# Mutating a nanobody against a Pierini chemosensory protein

The starting design was a 120-residue nanobody, modelled with all three CDRs against a chemosensory protein from Pierini butterflies. Everything said here about structures and binding was computed, not measured.

Target sequence: MKLLLLSSLLVAAVAHKCGYFTTADDHYDVAALLKDPVQVKYHMDCFVGRRICEPFSFSYKKNMPEAIPTACLRCTDGQKHMWNIFLNGLKKDYPTEYLAFQQKYDRHHIFLDDLMKAVKDY

Starting nanobody: QVQLQESGGGLVQAGGSLRLSCAASGSVLVYPSTDWDRQAPGKQRELVATINNNGRTAYADSVKGRFTISRDNAKNTVYLQMNSLKPEDTAVYYCNAFAFPEPGVSYNYWGQGTQVTVSS

Modelled complex:
Amino acid sequence: MKLLLLSSLLVAAVAHKCGYFTTADDHYDVAALLKDPVQVKYHMDCFVGRRICEPFSFSYKKNMPEAIPTACLRCTDGQKHMWNIFLNGLKKDYPTEYLAFQQKYDRHHIFLDDLMKAVKDY
Amino acid sequence: QVQLQESGGGLVQAGGSLRLSCAASGSVLVYPSTDWDRQAPGKQRELVATINNNGRTAYADSVKGRFTISRDNAKNTVYLQMNSLKPEDTAVYYCNAFAFPEPGVSYNYWGQGTQVTVSS
């Protein structure tokens, strides 16, 4: 007697391969971070490769090479909210850091605007 | 696996035009962007043009206004229209795409290249 295990395994395998990014905290207060220029520089140095990342910053950096070109396709809602606050705040208040970020992850200027659009309502 | 196949290269006189094609085949993967690169003899490989999934494009300064990258998602093909060709455009042209088959995994695919030769 054949069980329906094959269909259950296919569903589980598809869900597993379409999983979301993980982070240290999907609800970290990025707005508060943006008010502290020392903390902004500390994390940006990790993100753009000016220093070796500690585990907390790396938990976000590791996703950036995929999240940016795909416009956050695998982001949770909390992660989309963090991206929205981060990109808008960085662009407004830290333009030199925004340019460095863009140089590292979007040097041809074809991804970040689409990402900002994709997360704007989160 | 994914395979990229370039076509459309050849010999053309200066001022002429060619259209290169990059057809992708194989497994179903998301390609956030596709690039055309070129390498002339004795020179480093350089980006010529790039296009993302939403149709945003960028070009090297040396080809801006003469070359146009486009895509046909139904055919899974990216094109490079090359107009007003110069002898300096002589190179092997490669298409290249990144894919993300799983979270945290990236893979870079290259075609074998197509020769473009522009005579004076």

Numbering is sequential along each chain, with no antibody scheme. The binder's CDR2 lay against the target loop carrying His108, Ile110 and Phe111, and against the helical Asp114 just beyond it. CDR3 covered a helical patch at target Pro65, Glu66 and Thr70 and reached the loop residue Arg74. CDR1 bridged the two areas, touching target Pro69 and Phe111. Each mutant was made from, and compared with, the best design so far, called the parent.

## CDR1 and CDR3 at Phe111 and the Glu66 helix

S33K was predicted to leave the binder about as potent as the parent, and was not kept. Ser33 in CDR1 had packed on target Phe111. Lysine held that contact and also reached Ile110, probably with the hydrocarbon part of its side chain, but to no apparent advantage.

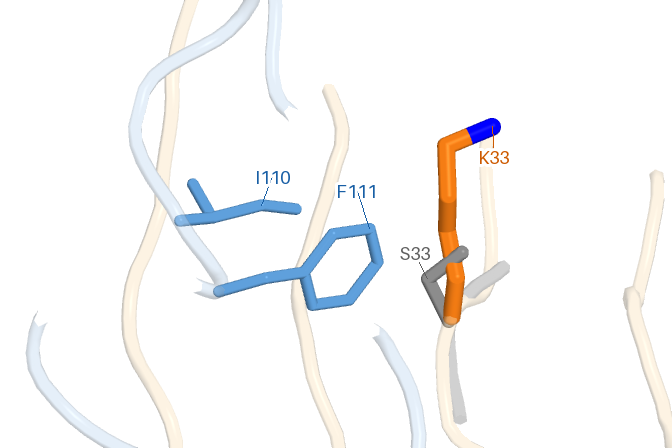
S33K beside target Ile110 and Phe111, with the old side chain gray, the new one orange and target residues blue, as in all the close-ups. Here and below, any dashes link polar atoms that lie close in one sampled model; the text follows the consensus of the predictions, so the two can differ.

With F100K, predicted binding came out far weaker. Phe100 in CDR3 had rested on target Pro65, Glu66 and Thr70, with its backbone hydrogen-bonded to Arg74. The mutant could not be placed confidently, suggesting that a positive charge near Glu66 was no substitute for a flat, nonpolar ring.

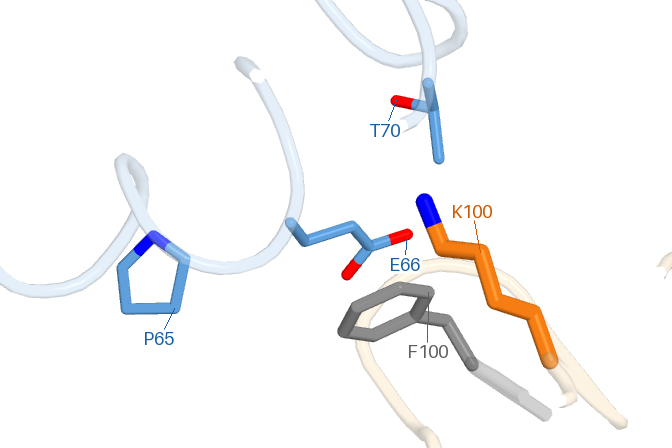
F100K laid onto the parent's pose, with target Pro65, Glu66 and Thr70.

Swapped into the parent, F100L severely impaired modelled binding. Leucine still packed on target Glu66 and Thr70 but lost Pro65 and the backbone bond to Arg74. New contacts elsewhere, binder Asn52 on Ile110 and Pro103 on Cys18, did not compensate. Hydrophobicity alone was apparently not enough.

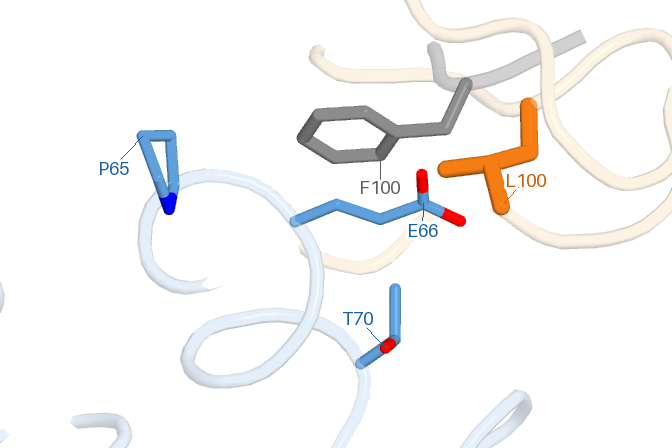
F100L with target Pro65, Glu66 and Thr70.

## CDR2 and CDR1 along the His108 to Asp114 stretch

Due to A58K, the predicted interaction was reinforced, and this mutant became the parent. Ala58 in CDR2 had only grazed target His108 and Ile110, whereas lysine was long enough to lie against His108. Binder Asn52 also gained packing on Ile110, and Phe98 on Phe111, so the benefit may have come partly from a snugger overall fit.

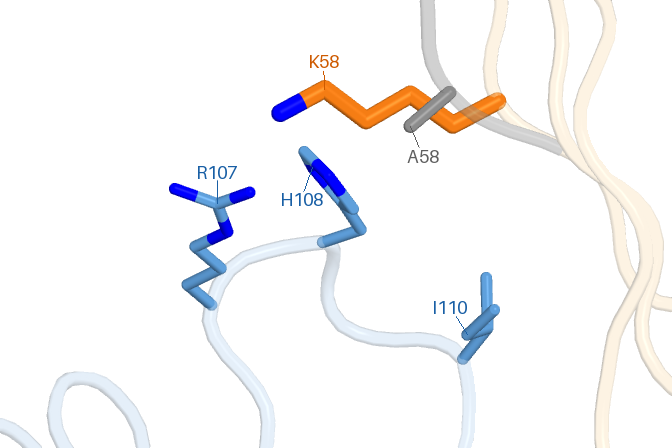
A58K with target Arg107, His108 and Ile110.

P32L/S33P was expected to make the binder much less potent. In CDR1, Pro32 had packed on target Pro69 and Phe111. Leu32 found no stable contact, and Pro33 took over both partners. The pose shifted, and despite some new packing elsewhere, binder Thr50 and Asn52 lost their hold on Ile110, including Asn52's hydrogen bond to its backbone. Moving the proline along plausibly reshaped the loop, though neither mutation could be blamed alone.

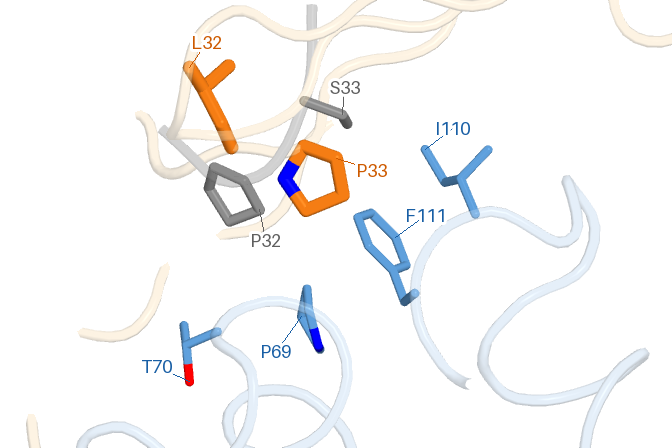
P32L/S33P with target Pro69, Thr70, Ile110 and Phe111.

With T57S, computed binding was about equal to the parent's, so threonine stayed. This CDR2 position only brushed target Ile110 with either side chain, leaving the missing methyl group little to affect.

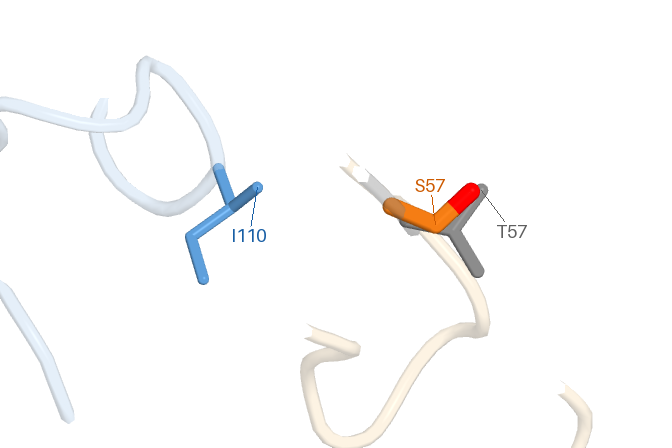
T57S next to target Ile110.

Introducing S33T sharply reduced predicted binding. Serine had packed on target Phe111, but the threonine mutant had no reliable pose. Since the longer lysine had been tolerated in the starting design, the trouble was probably branching next to the backbone rather than size.

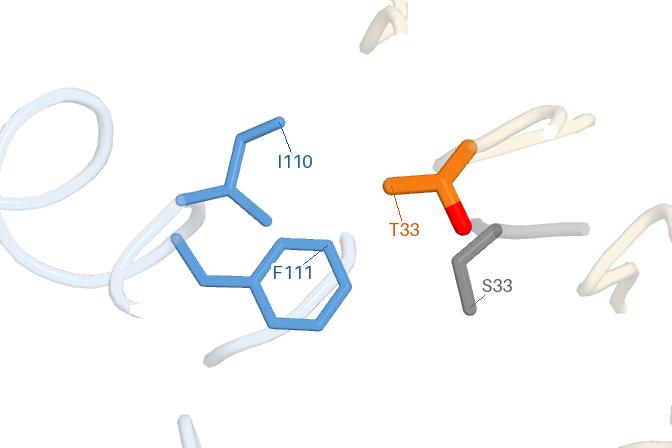
S33T with target Ile110 and Phe111.

N52M/N54K badly undermined the modelled interaction. Both CDR2 asparagines had hydrogen-bonded to target Asp114, and Asn52 had also bonded to the Ile110 backbone while packing on Ile110 and Phe111. No convincing pose remained. Methionine cannot donate those bonds, and lysine, though suited in charge to aspartate, may have been too long. Their separate effects were unresolved.

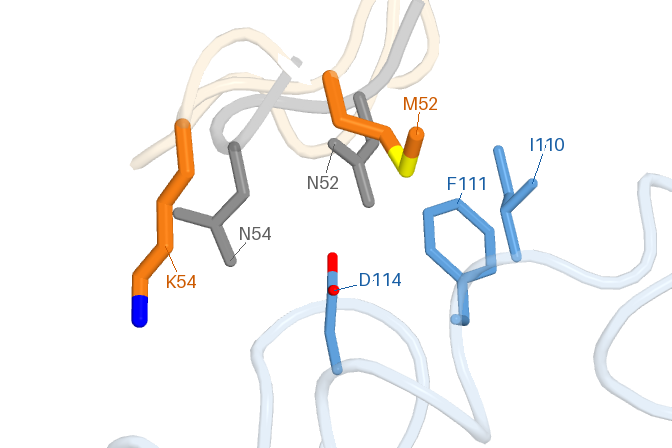
N52M/N54K with target Ile110, Phe111 and Asp114.

K58L was predicted to render the binder far less potent. Leucine packed on target His108 just as lysine had, and the binder gained contacts with Pro65 and Thr70. However, binder Thr50 came off His108, Asn52 lost its packing on Ile110, and Pro32 left Phe111. A short, forked side chain may have seated CDR2 less well than a slender, flexible one.

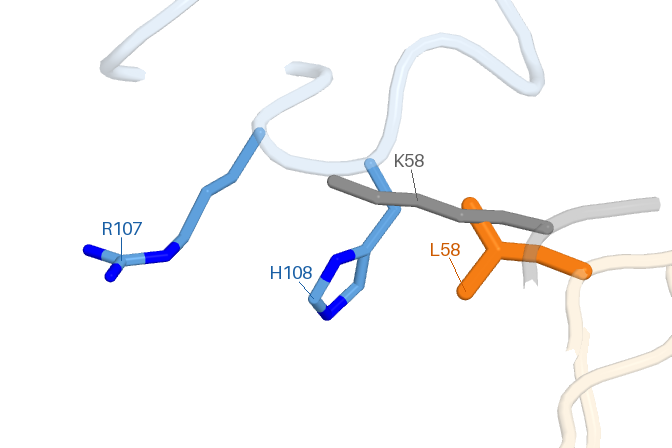
K58L with target Arg107 and His108.

## CDR1 at the Leu73 loop, and the margin of CDR2

With L29F, predicted binding came out stronger, and the mutation joined A58K in the parent. Leu29 in CDR1 had packed on target Leu73, and phenylalanine kept that contact while extending to Arg74. An aromatic face can lie well against arginine's long side chain and flat, charged tip, which may explain the gain.

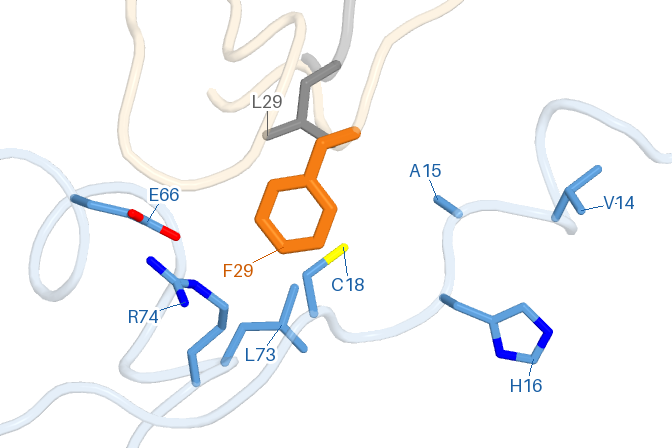
L29F among target residues including Cys18, Leu73 and Arg74.

Swapped into this new parent, T57S did not appreciably alter computed binding and was set aside. As before, both threonine and serine were at the very edge of contact with target Ile110.

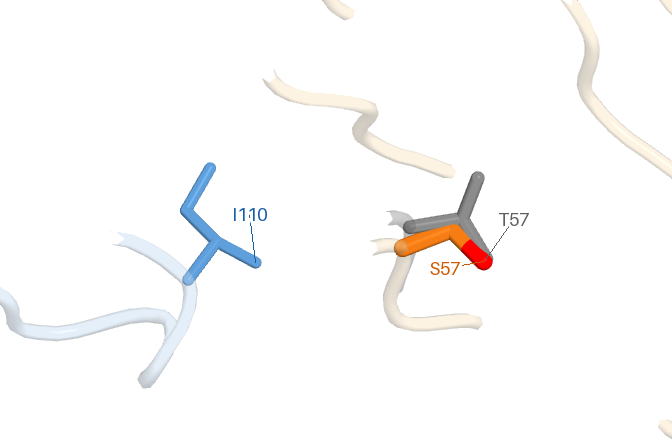
T57S near target Ile110.

## The CDR1 and CDR3 loops around Pro69 and Glu66

Due to P32M/P103G, the predicted interaction was greatly weakened. Pro32 had sat on target Pro69 and Phe111, and Pro103 in CDR3 on Cys18 and Arg74. The mutant's placement was uncertain. Replacing both prolines probably loosened two loops as well as removing packing surface, but the cost could not be divided between them.

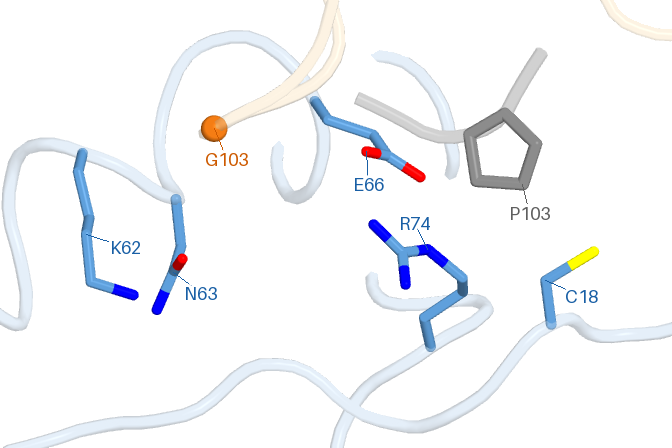
P103G laid onto the parent's pose, near target Cys18, Glu66 and Arg74.

F100P was expected to cost the binder much of its potency. Phe100 had packed on target Glu66 and Thr70 in this parent, and with proline the model settled on no trustworthy pose. Proline lacks the phenyl ring's reach and restricts the backbone, either of which could have disturbed CDR3.

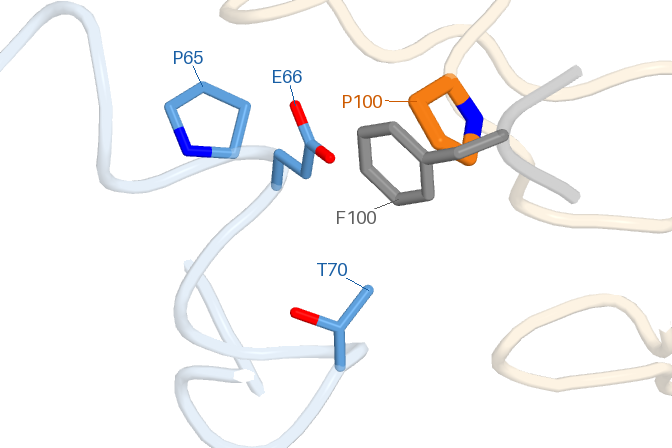
F100P with target Pro65, Glu66 and Thr70.

With P32F, modelled binding came out far below the parent's. Proline's contacts with target Pro69 and Phe111 gave way to a complex that could not be positioned with confidence. This single mutation showed that position 32 mattered by itself, likely because the site suited a compact ring that also fixed the loop's shape.

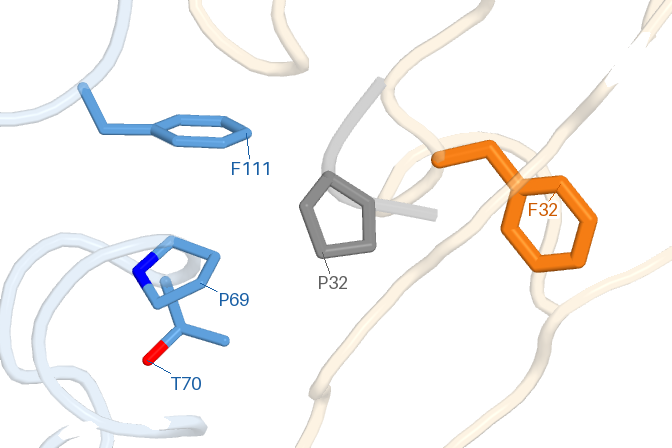
P32F laid onto the parent's pose, with target Pro69, Thr70 and Phe111.

Put into the parent, P32L/T57Y heavily impaired predicted binding. Pro32 had packed on target Pro69 and Phe111, Thr57 had merely skimmed Ile110, and the mutant lacked a dependable pose. Losing the proline was the likelier cause given P32F, but the bulky tyrosine was never tested alone.

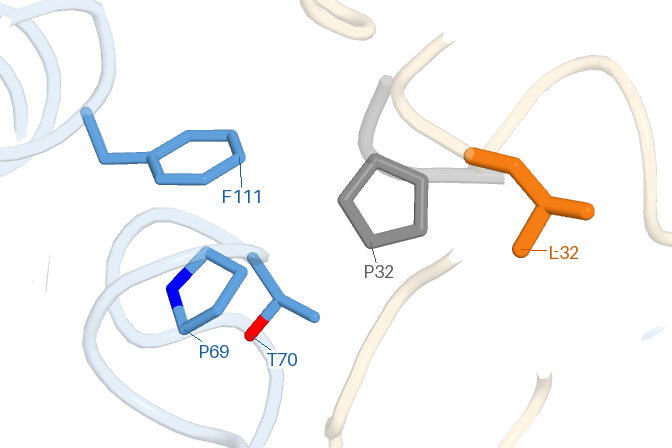
P32L laid onto the parent's pose, with target Pro69, Thr70 and Phe111.

## The His108 and Glu66 patches

Y31I/T50V strengthened the computed interaction, and both mutations were carried forward. Position 31 in CDR1 made no lasting target contact as tyrosine or isoleucine. In CDR2, Val50 packed on target His108 and Ile110 as threonine had, with a methyl in place of the hydroxyl that might suit Ile110 better. Meanwhile binder Phe98 lost Phe111 and Phe100 lost Thr70. The contacts did not explain the gain, and neither mutation could be credited separately.

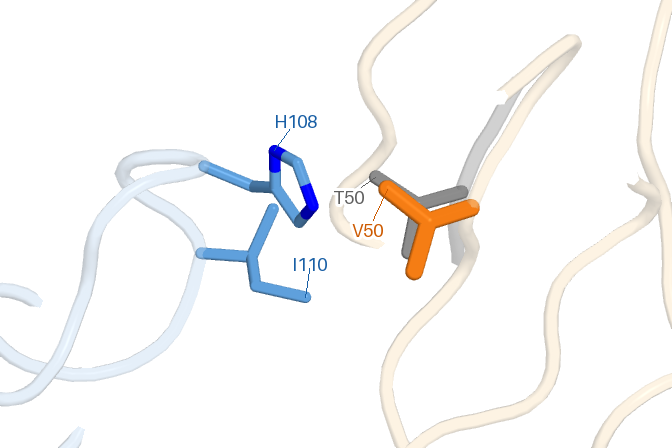
T50V with target His108 and Ile110.

F100W was predicted to leave the binder far less potent than the parent. Phe100 had packed on target Glu66, and tryptophan spread onto Pro65 and Pro69 as well. Binder Phe98 lost its own contact with Pro69, while Phe29 picked up Val14. The larger ring may have crowded its neighbor out, so broader contact did not mean a better fit.

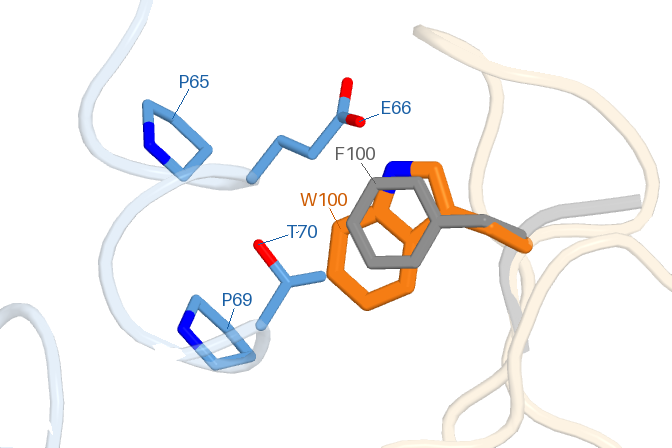
F100W with target Pro65, Glu66, Pro69 and Thr70.

## What this target wants from a binder

The best design overall carried L29F/Y31I/T50V/A58K. It had a confidently modelled interface and was predicted to bind far better than the starting design.

Final nanobody: QVQLQESGGGLVQAGGSLRLSCAASGSVFVIPSTDWDRQAPGKQRELVAVINNNGRTKYADSVKGRFTISRDNAKNTVYLQMNSLKPEDTAVYYCNAFAFPEPGVSYNYWGQGTQVTVSS

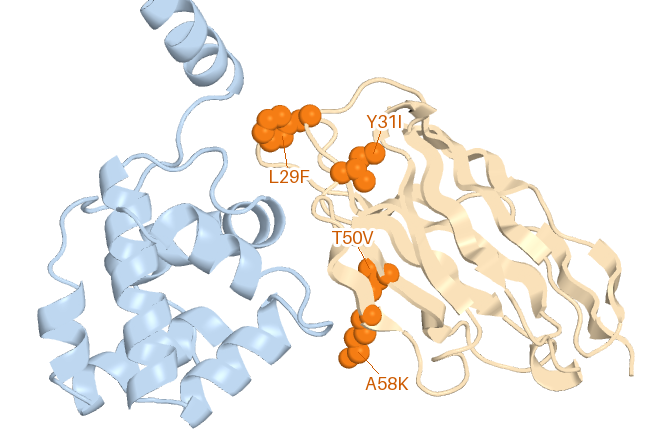
The final complex, with the target pale blue, the binder pale orange and side chains that differ from the start as orange spheres.

Around target His108 to Asp114, the predictions favored close packing combined with short polar side chains. Framework Leu47, Val50 and the long Lys58 covered His108, with Val50 also on Ile110. Asn52 and Asn54 hydrogen-bonded to Asp114, and Asn52 to the Ile110 backbone. Arg56 formed a salt bridge with Asp114, although it sat close to the like-charged target Lys117.

On the other side, they favored rings of the right size: binder Phe29 against target Cys18, Leu73 and Arg74, Pro32 on Pro69 and Phe111, and Phe100 on Glu66. Binder Phe98 added packing on Pro69, Pro103 lay on Cys18 and Arg74, and the Gly104 backbone bonded to Glu66.

The predictions disfavored every replacement tried for Phe100, every mutant lacking Pro32, and swapping out the two asparagines together. They also argued against branched threonine at 33 and leucine at 58, while position 57 accepted serine or threonine. Throughout, they favored side chains that fitted without unseating their neighbors over ones that merely touched more of the target.